# Mutating a nanobody against an acyl-CoA thioesterase

The target is an acyl-CoA thioesterase from a Planctomycetota bacterium: MPEPHELRIPVRYSETDQMGVVHHGSYVIWLEEGRTALMASLGFPYDEVEKRGFAMAVRNLDLRYREPAKYGDTVLVRTTVERFRSASILYHYEVLRELDQRRLAEGAAEVACLNLRRGWAPAQLPTDIRTALENYLNGPT

The starting nanobody, numbered sequentially like the target, is: DVQLQASGGGSVQAGGSLRLSCVASQNITRFNSFGWYRQVPGSQRERVALIYKEAATYAGSVEGRFTISRDNAKNSIYLQMNNLKPEDSAVYYCRAYRSEGYWGQGTQVTVSS

Folding the sequences together gives this model.
């Protein structure tokens, strides 16, 4: 497995309920932030991908919650690409609490590449993105 | 708060060579990848080279002529440009990537025929 990308997120007050516990839906946003940051780190910030006429849409999402995050925590979202296909990327995630390194959640998402200029039809990942993913999966870290 | 400074531009005749340098304010080992972009007035910036760790990729228009490299000890990213053509004339920018992309200031390259 390649080295995970690690995104540091201080928990935002708006992500919590009245008891300071992070809503389970907030983790979904954290996963999106994590994969966006991973792809940016490979040289593909999402705004540049969209300008080229492509969008990335979640096809499947799986989350397992182990312990709640709370306001005052900083979480580490660790993201990897497990594999990719012609028109999709499978991401794997861990969410840790920074202070004690406890695993708060883990999950996976399959994200489909869509062509914005052809009615949002499924599209093959652009060649440069596929090459970058190959280098990420197979190259030295 | 990342600052990048590209340098090494200048004027050269077609067929000549230049080496661009990009120095970061932070240790470049904190970034996963780097890119070199170029821009002619009135156009959007185009990426000509990308390096992830030690794996490099290139735009078709520069492949075989340009080489991107990184030197962690010198805290620098380079673009070696050989067999330059007039259509390579542009302002060149470096970019560093971590969780997002960070731009450097540009350096002008002018290739005369």
């Amino acid at each position: 497995m390649p080295e995970p990308h690690e995104l540091r997120i201080p928990v935002r007050y708006s992500e919590t309920d009245q008891m300071g516990v992070v809503h389970h839906g907030s983790y979904v946003i954290w996963l999106e932030e994590g994969r966006t940051a991973l792809m940016a780190s490979l040289g593909f910030p999402y705004d540049e991908v969209e300008k080229r006429g492509f969008a990335m849409a979640v096809r499947n999402l799986d989350l397992r919650y182990r312990e709640p995050a709370k306001y005052g925590d900083t979480v580490l979202v660790r993201t990897t690409v497990e594999r990719f296909r012609s028109a999709s990327i499978l991401y794997h995630y861990e969410v840790l609490r920074e202070l004690d390194q406890r695993r708060l959640a883990e999950g996976a998402a399959e994200v489909a590449c869509l062509n914005l200029r052809r009615g949002w039809a499924p599209a093959q990942l652009p060649t440069d993105i596929r090459t970058a993913l190959e280098n990420y999966l197979n190259g030295p870290t | 708060d990342v600052q990048l400074q590209a340098s090494g531009g200048g004027s050269v005749q077609a067929g000549g060579s230049l080496r661009l340098s990009c120095v970061a304010s932070q240790n470049i080992t904190r970034f996963n990848s780097f890119g070199w972009y170029r821009q002619v007035p009135g156009s959007q910036r185009e990426r000509v080279a990308l390096i992830y760790k030690e794996a490099a990729t290139y735009a078709g228009s520069v492949e075989g002529r340009f080489t991107i490299s990184r030197d962690n000890a010198k805290n620098s990213i380079y673009l070696q440009m050989n067999n330059l053509k007039p259509e390579d004339s542009a302002v060149y920018y470096c970019r560093a990537y971590r969780s997002e992309g960070y731009w450097g200031q540009g350096t002008q390259v002018t290739v005369s025929s």

All structures and binding outcomes here are computed by a model, and none is measured.

## Trial 1: Tyrosine in place of Leu50

With tyrosine in place of Leu50, the nanobody looks like a far worse binder in prediction than the starting design. This CDR2 leucine rests against the target's Phe44. A larger ring may not fit there, but the variant has no reliable pose to confirm this.

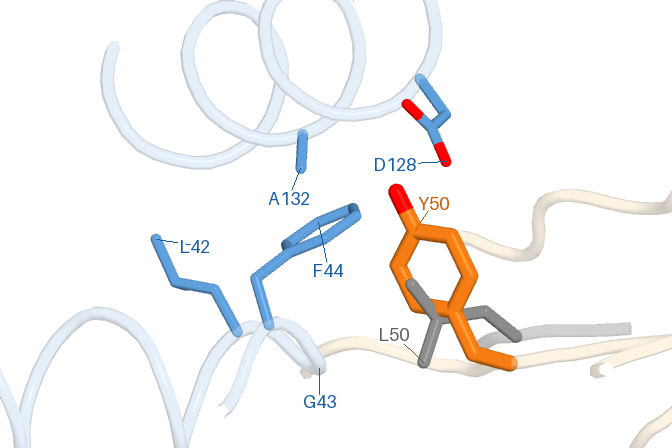
Tyrosine (orange) in place of Leu50 (gray), with target residues including Leu42 and Phe44 in blue. Each close-up shows one of several predicted models, with close polar atoms joined by dashes; the discussion ignores those that don't recur across predictions.

## Trial 2: Asparagine in place of Arg95

The binder receives asparagine in place of Arg95, and its predicted grip loosens greatly. Arg95, in CDR3, forms a salt bridge with the target's Glu48. Short, neutral asparagine cannot replace that charge pair, and the variant's placement becomes uncertain.

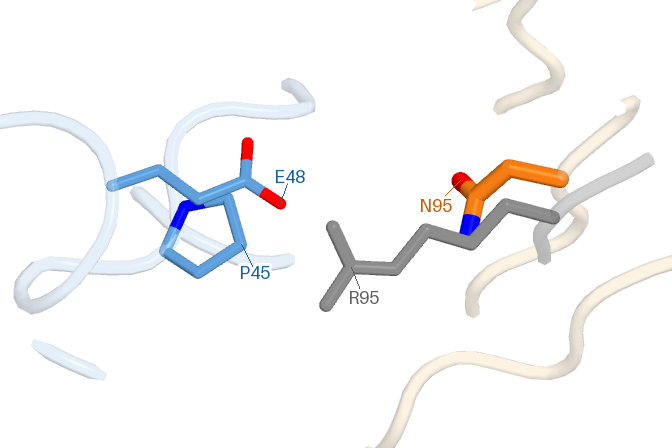
Asparagine in place of Arg95, with target Pro45 and Glu48.

## Trial 3: Leucine in place of Tyr52, glycine in place of Arg95

If leucine replaces Tyr52 and glycine replaces Arg95, the computed verdict is severe impairment. The binder gives up both its salt bridge and a CDR2 ring that lies against target Leu42, Asn135 and Tyr136. No dependable pose emerges, and the two effects cannot be separated.

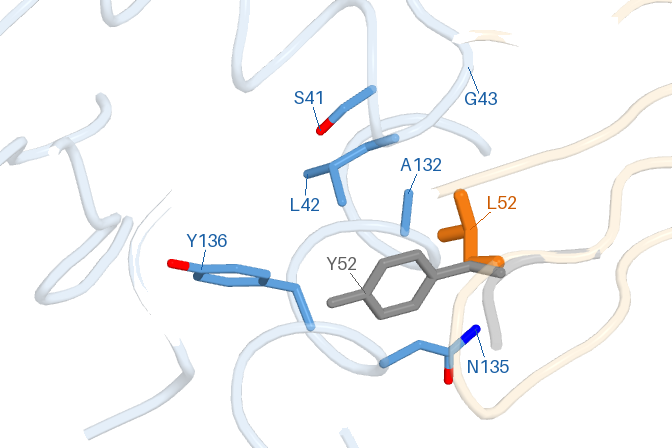
Leucine in place of Tyr52, overlaid on the earlier pose, with target Leu42, Asn135 and Tyr136.

## Trial 4: Proline in place of Ser33, valine in place of Thr57

With proline in place of Ser33 and valine in place of Thr57, the modelled grip is far looser. Ser33 of CDR1 touches target Leu42 and hydrogen-bonds to the backbone of target Ser41, while Thr57 of CDR2 only grazes target Thr131. Losing the serine hydroxyl is a plausible cause, though the variant cannot be placed reliably.

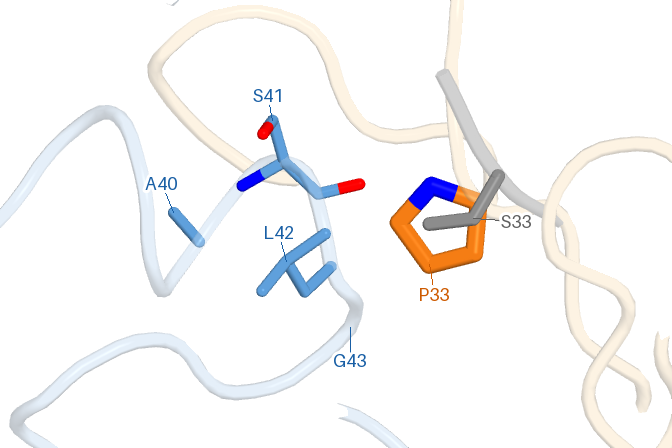
Proline in place of Ser33, overlaid on the earlier pose, with target Ser41 and Leu42.

## Trial 5: Leucine in place of Ser33 and Ser99

The variant with leucine in place of both Ser33 and Ser99 looks like a far worse binder in the model. Ser99 of CDR3 hydrogen-bonds to target His5, so two bonding hydroxyls give way to bulkier hydrocarbon. The pose is unresolved, and either mutation could be responsible.

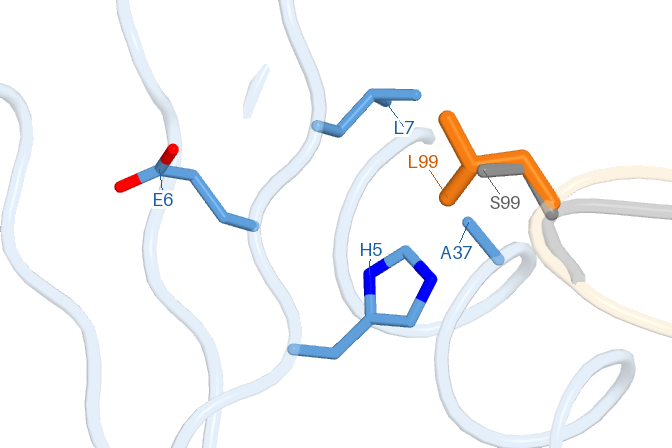
Leucine in place of Ser99, overlaid on the earlier pose, with target His5 and Leu7.

## Trial 6: Lysine in place of Ser99

Putting lysine in place of Ser99 loosens the predicted grip. Lysine loses the bond to target His5 and merely brushes target Ala40. The binder's Arg98 also loses its backbone bond to His5, and its Tyr97 leaves target Ala40 and Ser41. The long side chain seems to unsettle CDR3, outweighing a new salt bridge from framework Arg47 to target Asp128.

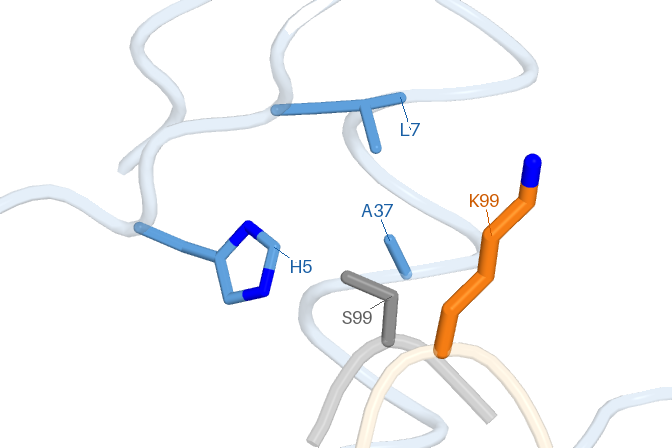
Lysine in place of Ser99, with target His5, Leu7 and Ala37.

## Trial 7: Leucine in place of Arg95

If leucine is introduced in place of Arg95, binding is predicted to suffer heavily. Again no trustworthy pose appears. Hydrophobic bulk serves no better than polar asparagine, suggesting that target Glu48 calls for arginine's charge and reach.

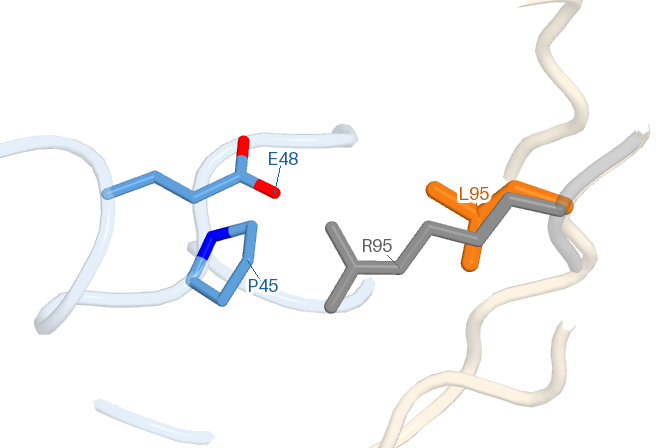
Leucine in place of Arg95, overlaid on the earlier pose, with target Pro45 and Glu48.

## Trial 8: Tyrosine in place of Ala55

With tyrosine in place of Ala55, the predicted grip is tighter than before. This CDR2 position keeps its contact with target Asn135, and the ring extends to target Gly139, just beyond the helix. The added surface apparently outweighs a lost backbone bond between binder Arg98 and target Ser41. This variant replaces the starting design as the current lead.

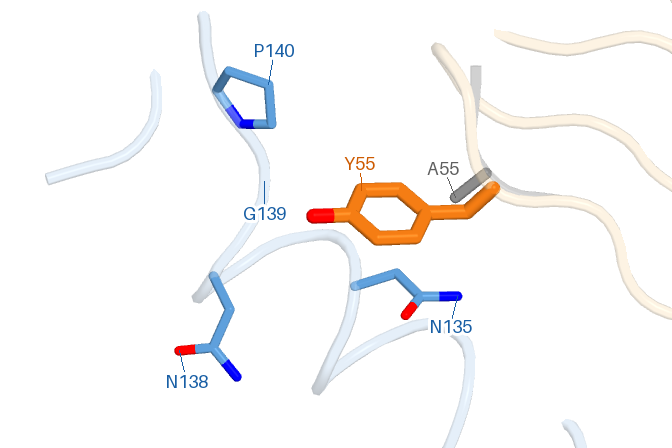
Tyrosine in place of Ala55, with target Asn135 and Gly139.

## Trial 9: Aspartate in place of Ser99, threonine in place of Glu100

The variant with aspartate in place of Ser99 and threonine in place of Glu100 is predicted to bind better than the current lead. Asp99 keeps the hydrogen bond to target His5 and adds contact with target Leu7. Thr100, like the glutamate, only skims target Ala40.

Elsewhere, binder Tyr55 gains a hydrogen bond to the backbone of target Asn138, while the losses include the bond from framework Tyr37 to target Glu48. The contacts point toward Asp99, but neither mutation is tested alone. Both are carried forward.

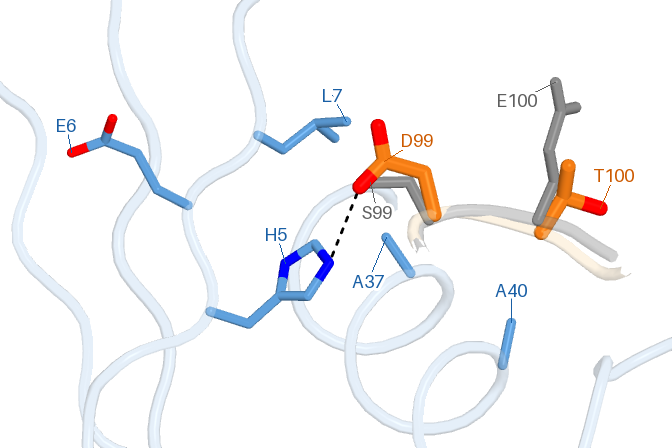
Aspartate in place of Ser99 and threonine in place of Glu100, with target His5, Leu7 and Ala40.

## Trial 10: Serine in place of Tyr55, asparagine in place of Asp99

The binder takes serine in place of Tyr55 and asparagine in place of Asp99, and its computed grip slackens sharply. Ser55 still touches target Asn135 but no longer reaches Asn138 or Gly139. Asn99 retains target His5 and Leu7 and adds Ala37. The missing ring is the likelier cause, although removing aspartate's charge may also matter.

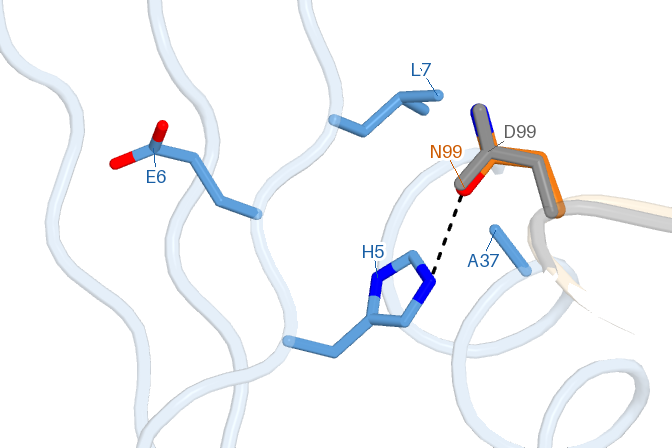
Asparagine in place of Asp99, with target His5, Leu7 and Ala37.

## Trial 11: Lysine in place of Glu54, phenylalanine in place of Tyr97

If lysine replaces Glu54 and phenylalanine replaces Tyr97, the predicted verdict is improvement. Phe97 in CDR3 covers target Ala40, Ser41, Gly43 and Pro45 just as tyrosine does, so the hydroxyl appears dispensable. Position 54 in CDR2 reverses its charge but still only grazes target Pro140. These contacts do not explain the gain. Both mutations join the current lead.

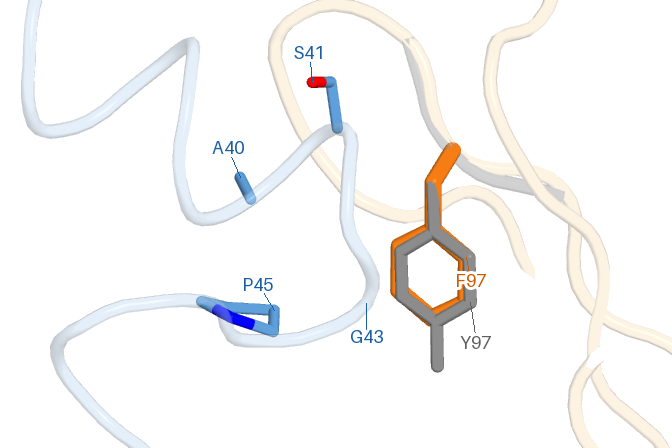
Phenylalanine in place of Tyr97, with target Ala40, Ser41, Gly43 and Pro45.

## Trial 12: Arginine in place of Leu50, methionine in place of Tyr55

With arginine in place of Leu50 and methionine in place of Tyr55, the expected grip is far looser. Leu50 by now makes only glancing contact, whereas Arg50 bonds to the backbone of target Leu42 and meets Phe44. Met55 keeps target Asn135 and Pro140 but loses Gly139 and the bond to Asn138. Binder Arg47 also sits near target Arg52, so repulsion may compound the loss of the ring.

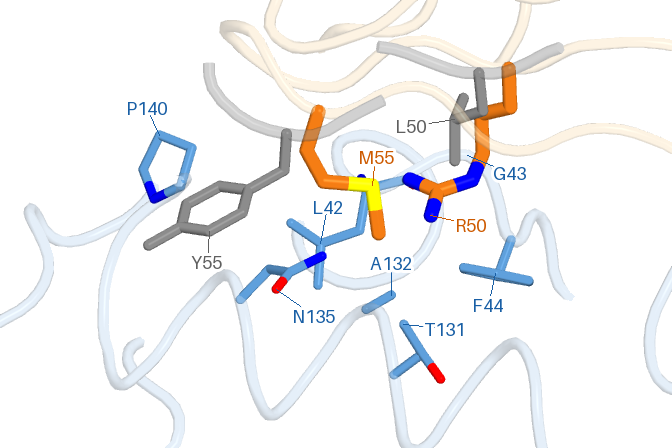
Methionine in place of Tyr55 and arginine in place of Leu50, with target Leu42, Phe44, Asn135 and Pro140.

## Trial 13: Glycine in place of Tyr55

Glycine in place of Tyr55 gives what looks, in prediction, like a far worse binder than the current lead. Gly55 has no lasting target contact, binder Tyr52 leaves target Tyr136, and binder Asp99 leaves target Leu7. This single mutation supports the inference that the ring anchors CDR2 at the end of the target helix.

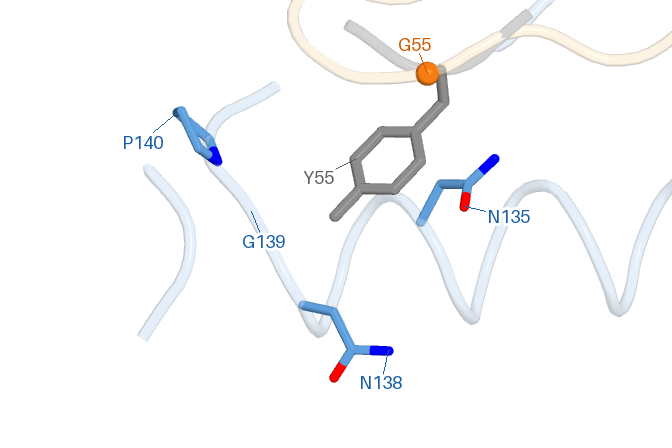
Glycine in place of Tyr55, with target Asn135, Asn138, Gly139 and Pro140.

## Trial 14: Asparagine in place of Ser33, isoleucine in place of Thr100

The binder is altered by asparagine in place of Ser33 and isoleucine in place of Thr100, which greatly weakens its modelled grip. Position 33 shifts its hydrogen bond from the target backbone at Ser41 to Leu42. Ile100 stays at the fringe near target Ala40, but its neighbour Asp99 loses target His5 and Leu7. Either mutation might displace the loops.

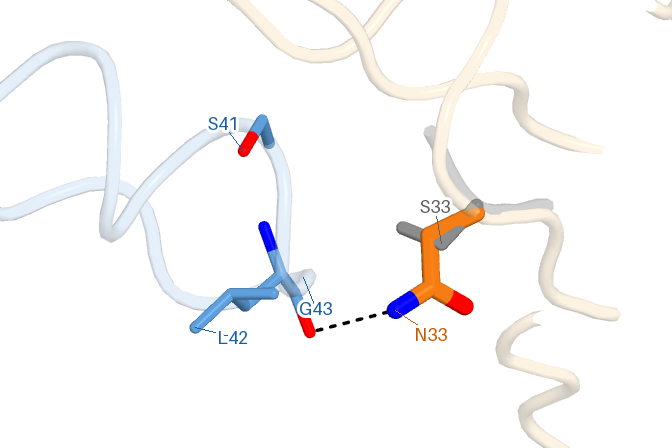
Asparagine in place of Ser33, with target Ser41, Leu42 and Gly43.

## Trial 15: Valine in place of Arg95

If valine stands in place of Arg95, the computed result is a large impairment. Valine makes no stable target contact, the bridge to target Glu48 disappears, and binder Asp99 lets go of target His5 and Leu7. A new bridge from binder Arg47 to target Asp128 appears to be no substitute.

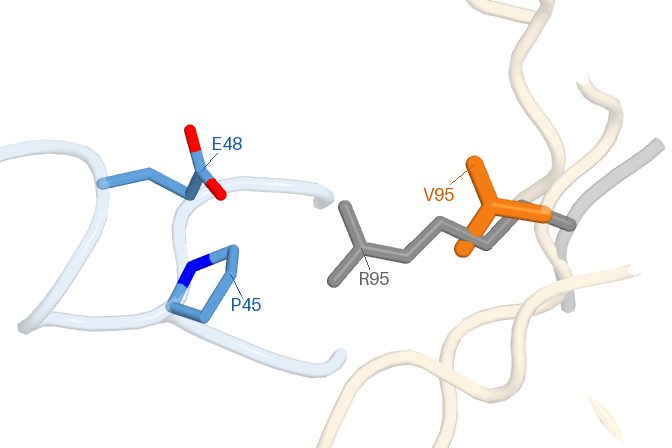
Valine in place of Arg95, with target Pro45 and Glu48.

## Trial 16: Threonine in place of Arg98

With threonine in place of Arg98, the predicted grip is much looser. The backbone at this CDR3 position bonds to target Ser41 instead of His5, and binder Asp99 loses its His5 bond too. Threonine's branched side chain may reshape the loop, so even a residue that binds through its backbone can be hard to replace.

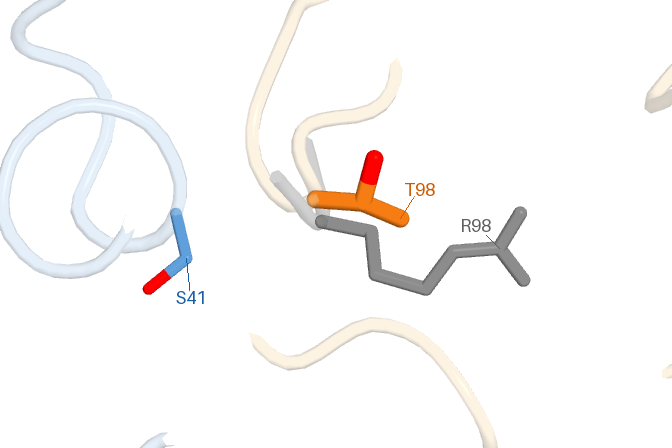
Threonine in place of Arg98, with target Ser41.

## Trial 17: Proline in place of Lys53

The variant with proline in place of Lys53 is modelled as a far worse binder than the current lead. Lys53 only brushes target Gly139 and Pro140, and proline makes no persistent contact. Nearby, binder Tyr52 loses target Asn135 and Tyr136, and binder Tyr55 loses target Gly139. Proline's constrained backbone probably distorts the CDR2 loop that presents both rings.

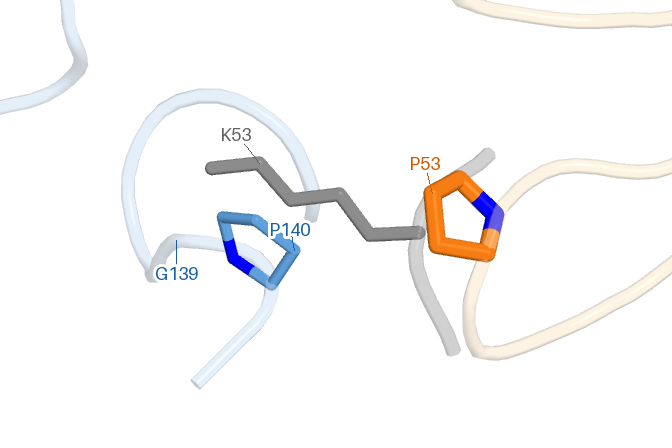
Proline in place of Lys53, with target Gly139 and Pro140.

## What this target wants from a binder

The best design comes from trial 11, carries Lys54, Tyr55, Phe97, Asp99 and Thr100, and is predicted to bind far better than the start: DVQLQASGGGSVQAGGSLRLSCVASQNITRFNSFGWYRQVPGSQRERVALIYKKYATYAGSVEGRFTISRDNAKNSIYLQMNNLKPEDSAVYYCRAFRDTGYWGQGTQVTVSS

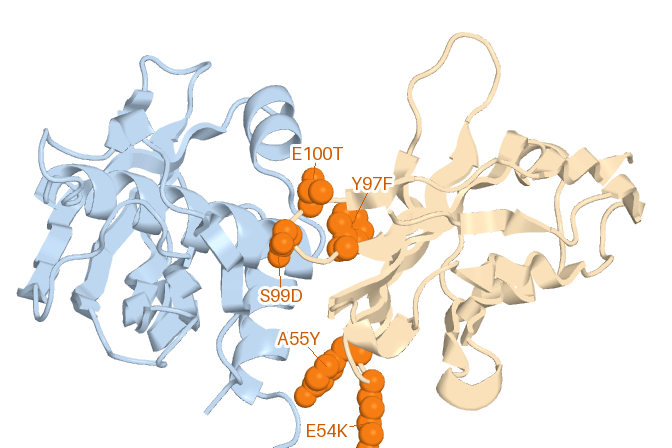
The final complex, with the target pale blue, the binder pale orange and side chains that differ from the start as orange spheres.

The predictions favor three aromatic residues on the binder: Tyr52 against target Leu42, Asn135 and Tyr136, Tyr55 at the helix end around target Asn138, and Phe97 over the target stretch from Ala40 to Pro45. They also favor arginine at 95 to pair with target Glu48, serine at 33 to bond with the target backbone, and a short polar residue such as aspartate at 99, which joins the Arg98 backbone in holding target His5. Binder Asn32 and Arg47 contact target Ser41 and Gly43 respectively, but neither is varied.

The predictions disfavor removing the charge at 95 or the ring at 55, and placing lysine at 99, threonine at 98 or proline at 53. Larger residues at 33 and 50 also look risky, though most of that evidence comes from paired mutations.